Researcher: The target is a bacterial CBS domain-containing protein: MDIVDTLSAILNHKKSRAVWTIPPDHMVFEAIQLMSGKNIGALPVVRDTVLVGIVSERDYTRKVILKGRSSRDTPVGDIMTEDLVTADPSMKVLSALQLMTERSIRHLPVVVDEELTGIVSIGDLVRHVISCQAALIDQLKDYVLGPSPR

The starting minibinder is: MSKKEKKKKILKKLEVIIIKQTMQLLIKILMANGADKELMKELKKLEKKLSKYDKKASKEVKKEIKELEDYLQ

Predicted starting complex, target first:
């Protein structure tokens, strides 16, 4: 497929430029409140401006609920994913999808010089691909069926 | 066949190819990353679009989606 857009395009298209984060010593309950309140599925975990992990609703389900732990007494750092795969804004959308599929990850932090600038989900990337394909079809219709009247 | 009708036929084929490629990508992602309700919803939307152009392919994909749902639980 001929999608040439980068992660910059995804981040610019997102409605909010704010990137919500949480420190690792905060409790999972606070992480869940924030994810629910902002309608997001994962939070980058940041300590002193440095990305140190990512925590997701899946982590809560699998590492807290199913383990019988209390979200109020479990620090985010105890359940976060620390084996981070990150990207820069210039990475191509299809390359990011391939990477996320290969590594079985659902959220990909975007960094510049170790500074977190955003986060993309598989859903964000897929919706972008579908939107680009819809636009391509419209362009092909104009080319194939002819231009509008003068 | 008129030039315009020939162009419409080519456009239809291109749309089907794009839909099928997108569905293959979604299936690959779901197999690799597990259940995702939003991605499954998009896959089913694409199957519905495909049925407008190619009912045989749509029927085959519908069976694949069912098998995928069973696999993912």
């Amino acid at each position: 497929m001929d999608i040439v857009d980068t992660l910059s395009a995804i981040l610019n298209h997102k409605k909010s430029r704010a990137v919500w984060t949480i420190p690792p010593d905060h409790m999972v309950f606070e992480a869940i409140q924030l994810m629910s309140g902002k309608n997001i599925g994962a939070l980058p975990v940041v300590r002193d401006t440095v990305l140190v992990g990512i925590v997701s609703e899946r982590d809560y389900t699998r590492k807290v609920i199913l383990k019988g732990r209390s979200s109020r007494d479990t620090p985010v750092g105890d359940i976060m994913t620390e084996d981070l795969v990150t990207a820069d804004p210039s990475m191509k959308v299809l390359s990011a999808l391939q990477l996320m599929t290969e590594r079985s990850i659902r959220h990909l932090p975007v960094v510049v010089d170790e500074e977190l600038t955003g986060i993309v989900s598989i859903g964000d990337l897929v919706r972008h691909v579908i939107s680009c394909q819809a636009a391509l079809i419209d362009q092909l219709k104009d080319y194939v069926l002819g231009p509008s009247p003068r | 066949m008129s030039k315009k009708e020939k162009k419409k036929k080519i456009l239809k084929k291109l749309e089907v190819i794009i839909i099928k490629q997108t569905m293959q990508l979604l299936i690959k992602i779901l197999m690799a990353n597990g259940a995702d309700k939003e991605l499954m919803k998009e896959l089913k939307k694409l199957e519905k679009k495909l049925s407008k152009y190619d009912k045989k392919a749509s029927k085959e994909v519908k069976k694949e989606i069912k098998e995928l749902e069973d696999y993912l639980q």

Modeller: All structures and binding effects here are predictions, and experiments might show something different.

Researcher: Does a binder with phenylalanine in place of Ile29, serine in place of Ala35 and tyrosine in place of Asp36 associate more weakly or more strongly with the target?

Modeller: Much more weakly, by prediction. In the starting design, Ile29 rests against target Ile122, Ala35's backbone hydrogen-bonds to target Arg106, and Asp36 grazes that arginine. The variant has no reliable placement, so its contacts are unknown. A ring at 29 may crowd the interface.

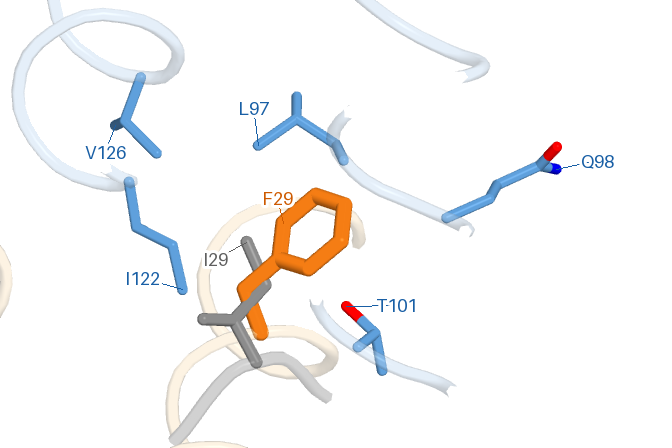
Phenylalanine in place of Ile29 near target Leu97, Thr101 and Ile122, with the old side chain gray, the new one orange and target residues blue. These views use one predicted model apiece and draw its polar contacts as dashes; the text goes by what most predictions agree on, which may be fewer bonds.

Researcher: Suppose I introduce arginine in place of Lys7, serine in place of Asn33 and valine in place of Glu42. What happens to binding?

Modeller: Predicted binding falls sharply, with no dependable arrangement of the complex. The original residues meet target Val144, Ile122 and Ile130, respectively, and Asn33 also hydrogen-bonds to the target's Ile105 backbone. Serine may be too short to fill that site.

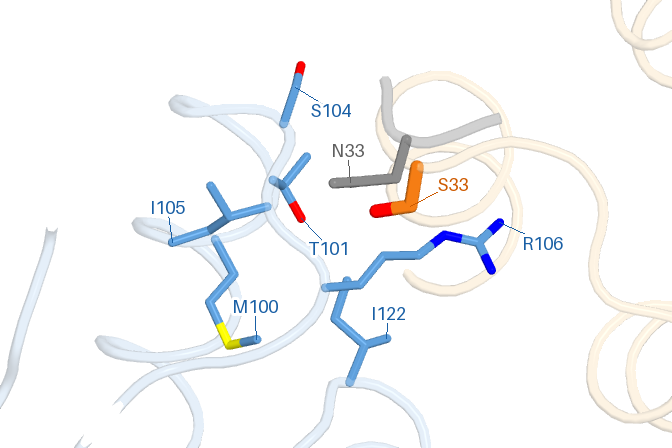
Serine in place of Asn33, near target Ser104, Ile105, Arg106 and Ile122.

Researcher: Do methionine in place of Lys7, histidine in place of Ile29 and asparagine in place of Ala32 make a weaker binder?

Modeller: Yes, far weaker in the prediction, and its position is uncertain. Ile29 and Ala32 lie against target Ile122 and Thr101, where bulkier, polar replacements could fit poorly. The starting sequence remains the working design.

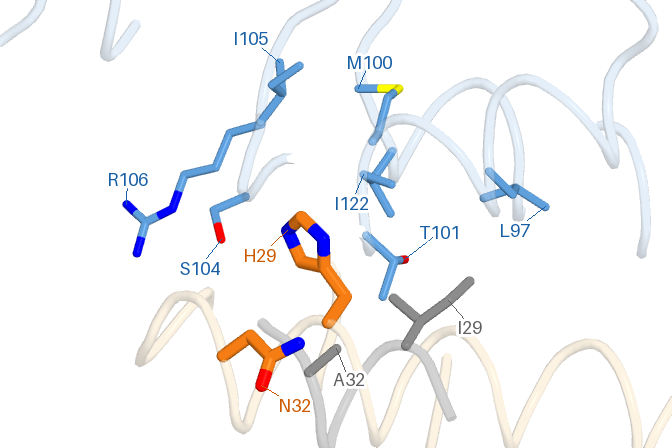
Histidine in place of Ile29 and asparagine in place of Ala32, near target Thr101, Ser104 and Ile122.

Researcher: Would one anticipate poorer binding with serine in place of Glu5, proline in place of Lys28 and leucine in place of Asn33?

Modeller: No, better binding is expected, and this becomes the working design. Leu33 gives up asparagine's side-chain hydrogen bond but nestles among target Met100, Thr101, Ser104 and Ile122, keeping a backbone bond to Arg106. Binder Leu26 also gains target Val129 and Ile130. Pro28 loses lysine's contact with target Thr101, and position 5 stays off the interface. Burying leucine plausibly helps, though this round doesn't isolate it.

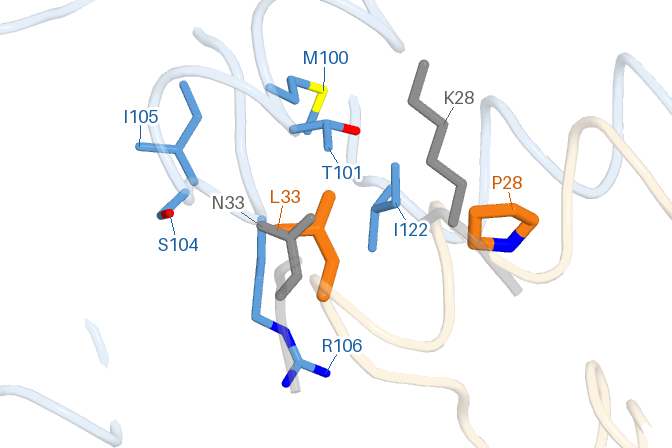
Leucine in place of Asn33 and proline in place of Lys28, near target Met100, Thr101 and Ile122.

Researcher: Is a variant with glutamate in place of Gln21, alanine in place of Met23 and phenylalanine in place of Leu39 a stronger binder than the working design?

Modeller: No, it is predicted to be much weaker, without a trustworthy fit. Of the replaced residues, only Leu39, in the binder's second helix, makes substantial contact, against target Val126. Phenylalanine may be too bulky there.

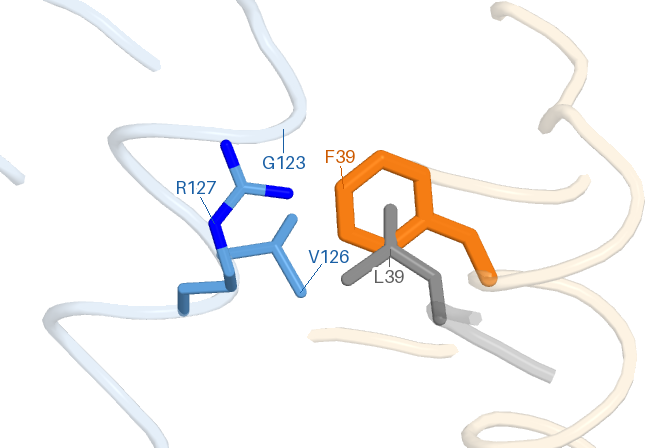
Phenylalanine in place of Leu39, near target Gly123, Val126 and Arg127.

Researcher: Do glutamate in place of Lys8, valine in place of Ile18 and tyrosine in place of Glu42 weaken or strengthen the association?

Modeller: They weaken it greatly in the model. Val18 retains target Gln133, Leu136 and Ile137, and Tyr42 settles against target Ile130. But Glu8 largely lets go of target Leu145, binder residues 7 and 11 lose contacts with target Val144, and Glu15 loses its salt bridge to target Lys141. The binder's N-terminal grip seems to loosen.

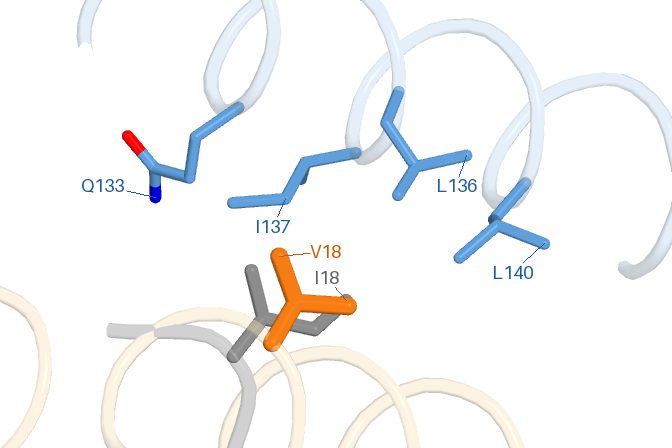
Valine in place of Ile18, near target Gln133, Leu136 and Ile137.

Researcher: What happens with proline in place of Ile18, aspartate in place of Glu42 and methionine in place of Leu46?

Modeller: Computed binding drops steeply, and no clear binding mode emerges. Ile18 sits against target Gln133, Leu136 and Ile137, and Leu46 against Ile130. Proline would remove much of Ile18's nonpolar surface and might bend the helix at a contact point.

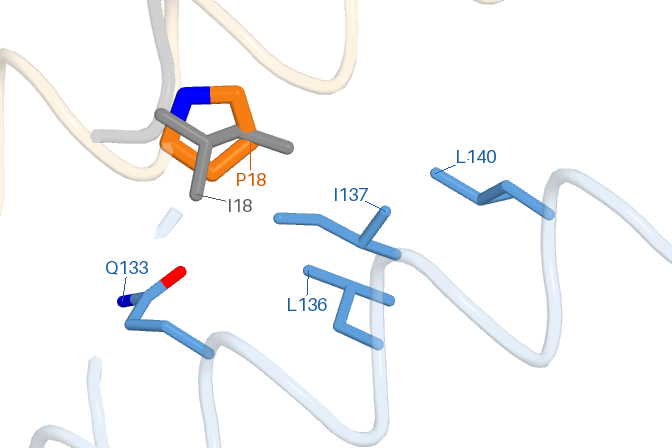
Proline in place of Ile18, near target Gln133, Leu136 and Ile137.

Researcher: Is the binder weaker with valine in place of Ile18, alanine in place of Met23 and asparagine in place of Leu33?

Modeller: Yes, predicted to be far weaker. Val18 loses target Ile137, and position 23 still makes no lasting contact. The restored Asn33 hydrogen-bonds to target Thr101 but loses Met100 and Ser104. Reduced nonpolar burial at 18 and 33 is a plausible cause.

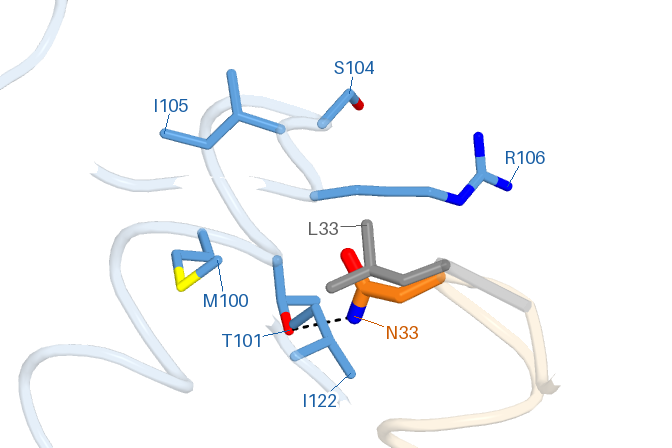
Asparagine in place of Leu33, near target Met100, Thr101, Ser104 and Ile122.

Researcher: Should I expect poorer binding from tryptophan in place of Lys8, proline in place of Leu25 and isoleucine in place of Leu30?

Modeller: Yes, much poorer binding is expected, with no credible placement. Lys8 meets target Leu145, Leu25 skims Leu94 and Val129, and Leu30 leans on Val126. Added bulk, a helix kink or altered branching could each disturb those contacts.

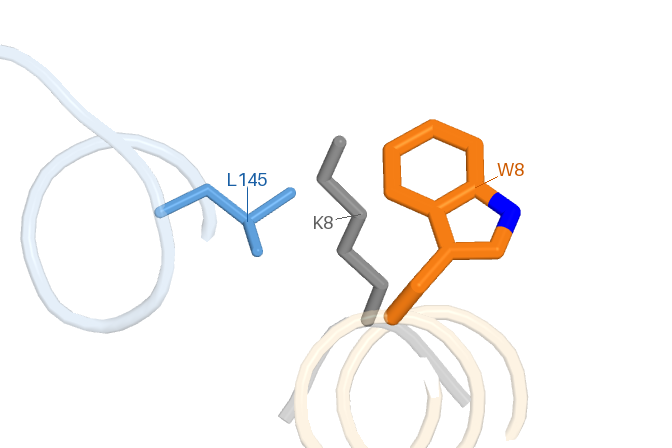
Tryptophan in place of Lys8, near target Leu145.

Researcher: Do threonine in place of Val16, proline in place of Ile17 and leucine in place of Ile19 give a stronger binder?

Modeller: Yes, stronger by prediction, and all three carry forward. Leu19 sits against target Ile137, which isoleucine only grazed, and binder Thr22 gains a hydrogen bond to target Gln133. Glu15's salt bridge and Leu33's contact with target Thr101 are lost. Positions 16 and 17 make no sustained contact before or after, but might adjust how the helix lies.

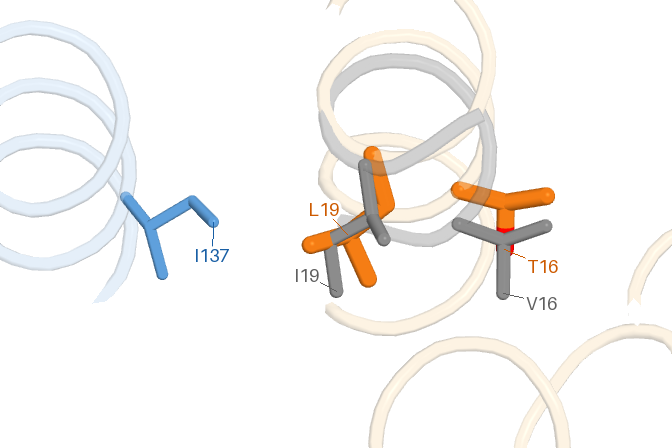
Leucine in place of Ile19 and threonine in place of Val16, with target Ile137.

Researcher: Is the association weakened or strengthened by phenylalanine in place of Leu33, valine in place of Glu38 and arginine in place of Leu46?

Modeller: Greatly weakened, the model predicts. Phe33 reaches further across the target, adding Thr101 and Ile105, so extra contact is no guarantee. Val38 stays clear of the target. Arg46 trades nonpolar contact with target Ile130 for a hydrogen bond to Gln133, possibly a poor exchange, and binder Leu11 loses target Leu145.

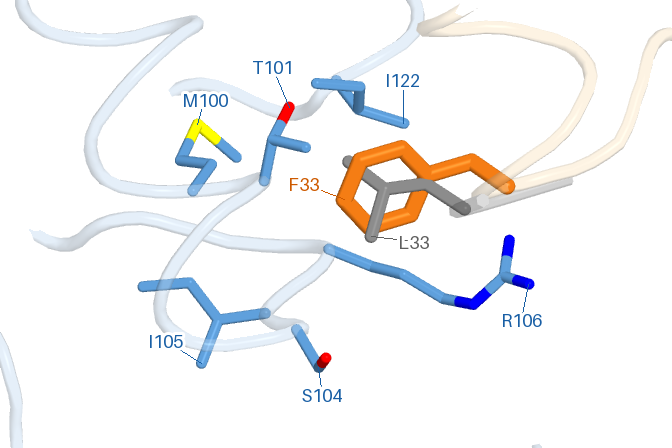
Phenylalanine in place of Leu33, near target Met100, Thr101, Ile105 and Ile122.

Researcher: What if I introduce phenylalanine in place of Leu11, phenylalanine in place of Thr22 and leucine in place of Ile29?

Modeller: Predicted binding decreases greatly, leaving the geometry unresolved. Leu11 fits against target Lys141, Val144 and Leu145, and Ile29 against Leu97 and Ile122. Both sites may be sensitive to shape, and phenylalanine cannot reproduce Thr22's side-chain hydrogen bonding at target Gln133.

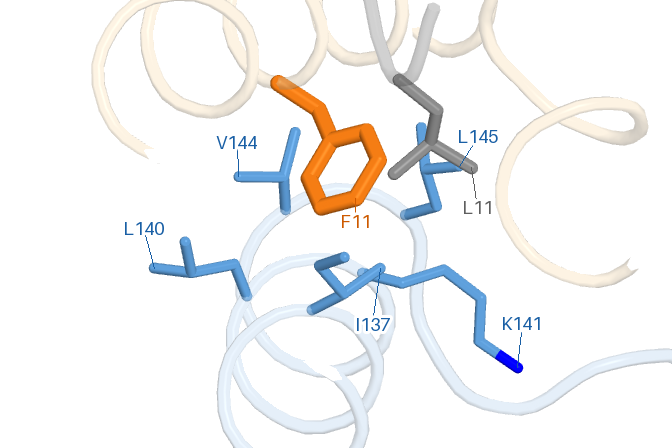
Phenylalanine in place of Leu11, near target Lys141, Val144 and Leu145.

Researcher: Do proline in place of Leu11, phenylalanine in place of Leu14 and phenylalanine in place of Leu26 weaken the binder?

Modeller: Yes, severely in the prediction, which finds no convincing fit. All three leucines touch the target: Leu11 around Val144, Leu14 at Leu140, and Leu26 across Val126, Val129 and Ile130. Rigid rings may not follow these surfaces as leucine does.

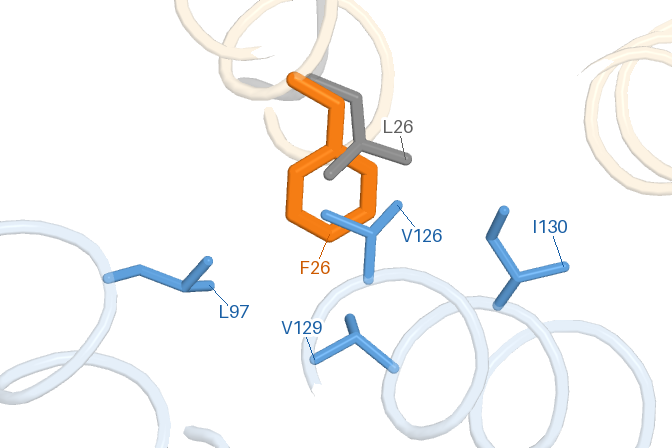
Phenylalanine in place of Leu26, near target Val126, Val129 and Ile130.

Researcher: Would one anticipate weaker binding with glutamate in place of Lys7, asparagine in place of Gln21 and tyrosine in place of Glu38?

Modeller: Yes, far weaker binding is anticipated. Glu7 keeps target Leu145 but loses Val144, perhaps because its short, charged side chain covers this greasy patch poorly. Asn21, like glutamine, only brushes target Met1. Tyr38 gains target Arg127, but binder Leu39 loses it, and Thr22's hydrogen bond disappears.

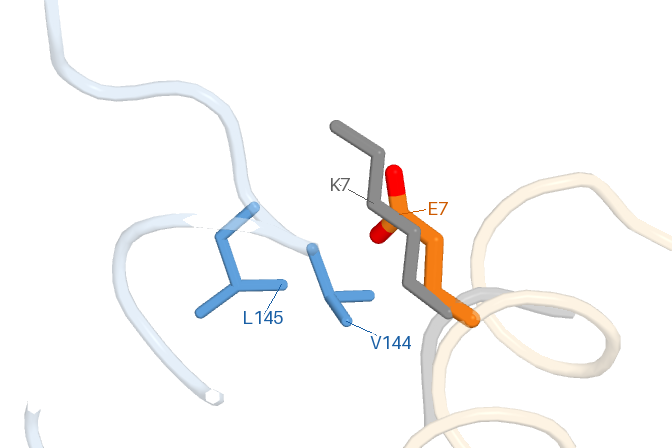
Glutamate in place of Lys7, near target Val144 and Leu145.

Researcher: Is binding stronger with leucine in place of Lys7, aspartate in place of Glu15 and phenylalanine in place of Leu19?

Modeller: No, it is computed to be much weaker. Leu7 holds target Val144 but loses Leu145. Asp15 keeps target Ile137, while Phe19 hardly reaches it. Poorer coverage of these nonpolar residues may outweigh a new salt bridge between binder Lys49 and target Asp138.

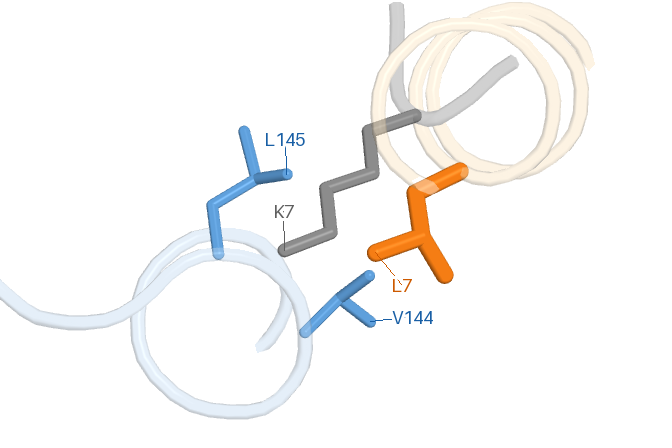
Leucine in place of Lys7, near target Val144 and Leu145.

Researcher: Do leucine in place of Lys7, leucine in place of Glu15 and valine in place of Ile29 weaken or strengthen the association?

Modeller: They are predicted to strengthen it, giving a new working design. Leu7 now covers both target Val144 and Leu145, and Leu15 extends from Ile137 to Leu140 and Lys141. Val29 keeps target Ile122 but loses Leu97. Binder Leu14 and Leu19 lose contacts, while Glu42 and Leu43 gain target Ile130. Since the previous round also had Leu7, the difference lies at 15, 19 or 29, plausibly in Leu15's broader nonpolar contact.

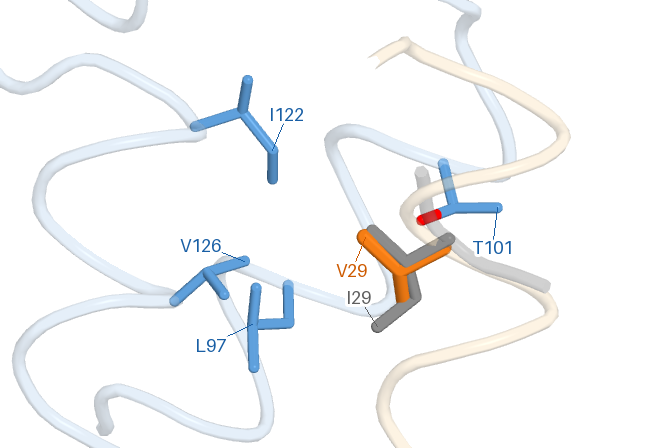
Valine in place of Ile29, near target Leu97 and Ile122.

Researcher: What happens to binding with isoleucine in place of Leu30, tyrosine in place of Gly34 and tryptophan in place of Leu39?

Modeller: It falls a long way in the prediction. Ile30 loses target Val126, and Tyr34 in the loop scarcely meets target Arg106, much like glycine. Trp39 spreads from target Val126 to Ile122 and Gly123, perhaps displacing binder residue 30.

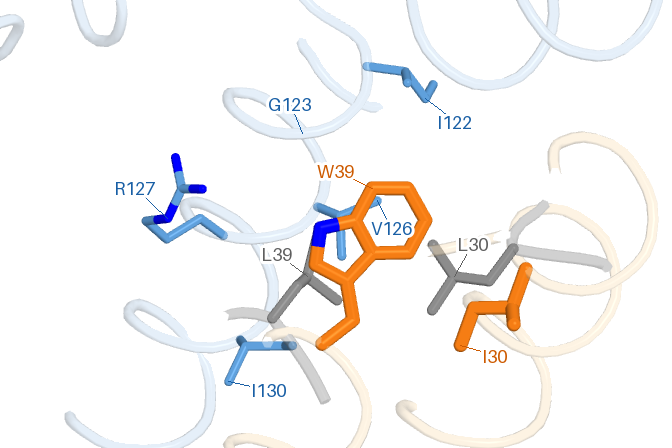
Tryptophan in place of Leu39 and isoleucine in place of Leu30, near target Ile122, Gly123 and Val126.

Researcher: Which design comes out best overall?

Modeller: The one combining Ser5, Pro28 and Leu33 with Thr16, Pro17 and Leu19, then Leu7, Leu15 and Val29. It is predicted to bind far better than the start, with a well-defined interface: MSKKSKLKKILKKLLTPILKQTMQLLIPVLMALGADKELMKELKKLEKKLSKYDKKASKEVKKEIKELEDYLQ

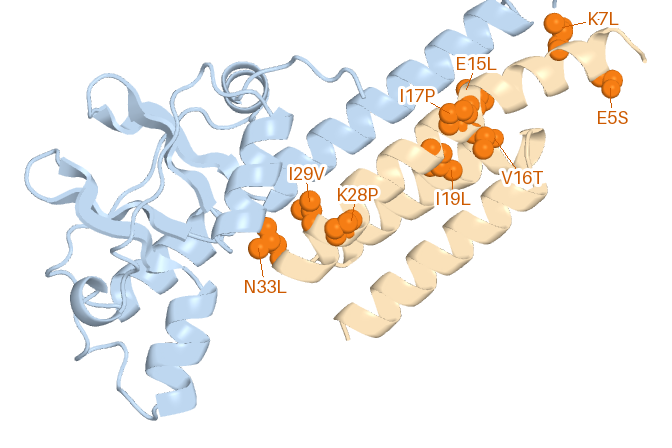
The final complex, target pale blue and binder pale orange, with side chains that differ from the start as orange spheres.

Researcher: What does this target want from a binder?

Modeller: The predictions favor medium-sized aliphatic side chains along the target's helix from Ile122 to Leu145. Binder Leu7, Ile10, Leu11 and Leu15 cover the stretch from Ile137 onward, and Ile18 meets Leu136 and Ile137. Binder Leu26, Leu30, Leu39, Leu43 and Leu46 gather around target Val126 and Ile130. Val29 and Leu33 cover target Ile122, with Leu33 also reaching Met100. Polar support comes from Thr22 with target Gln133, Lys49 with target Asp138, and Leu33's backbone with target Arg106.

Substitutions came in groups, so the warnings are tentative. The predictions disfavor aromatic rings at 11, 26, 29, 33 and 39, shortening Ile18, small polar residues at 33, and arginine at 46. Proline is tolerated at 17 and 28, where it stays off the interface, but appears best avoided at the contacting positions 11, 18 and 25.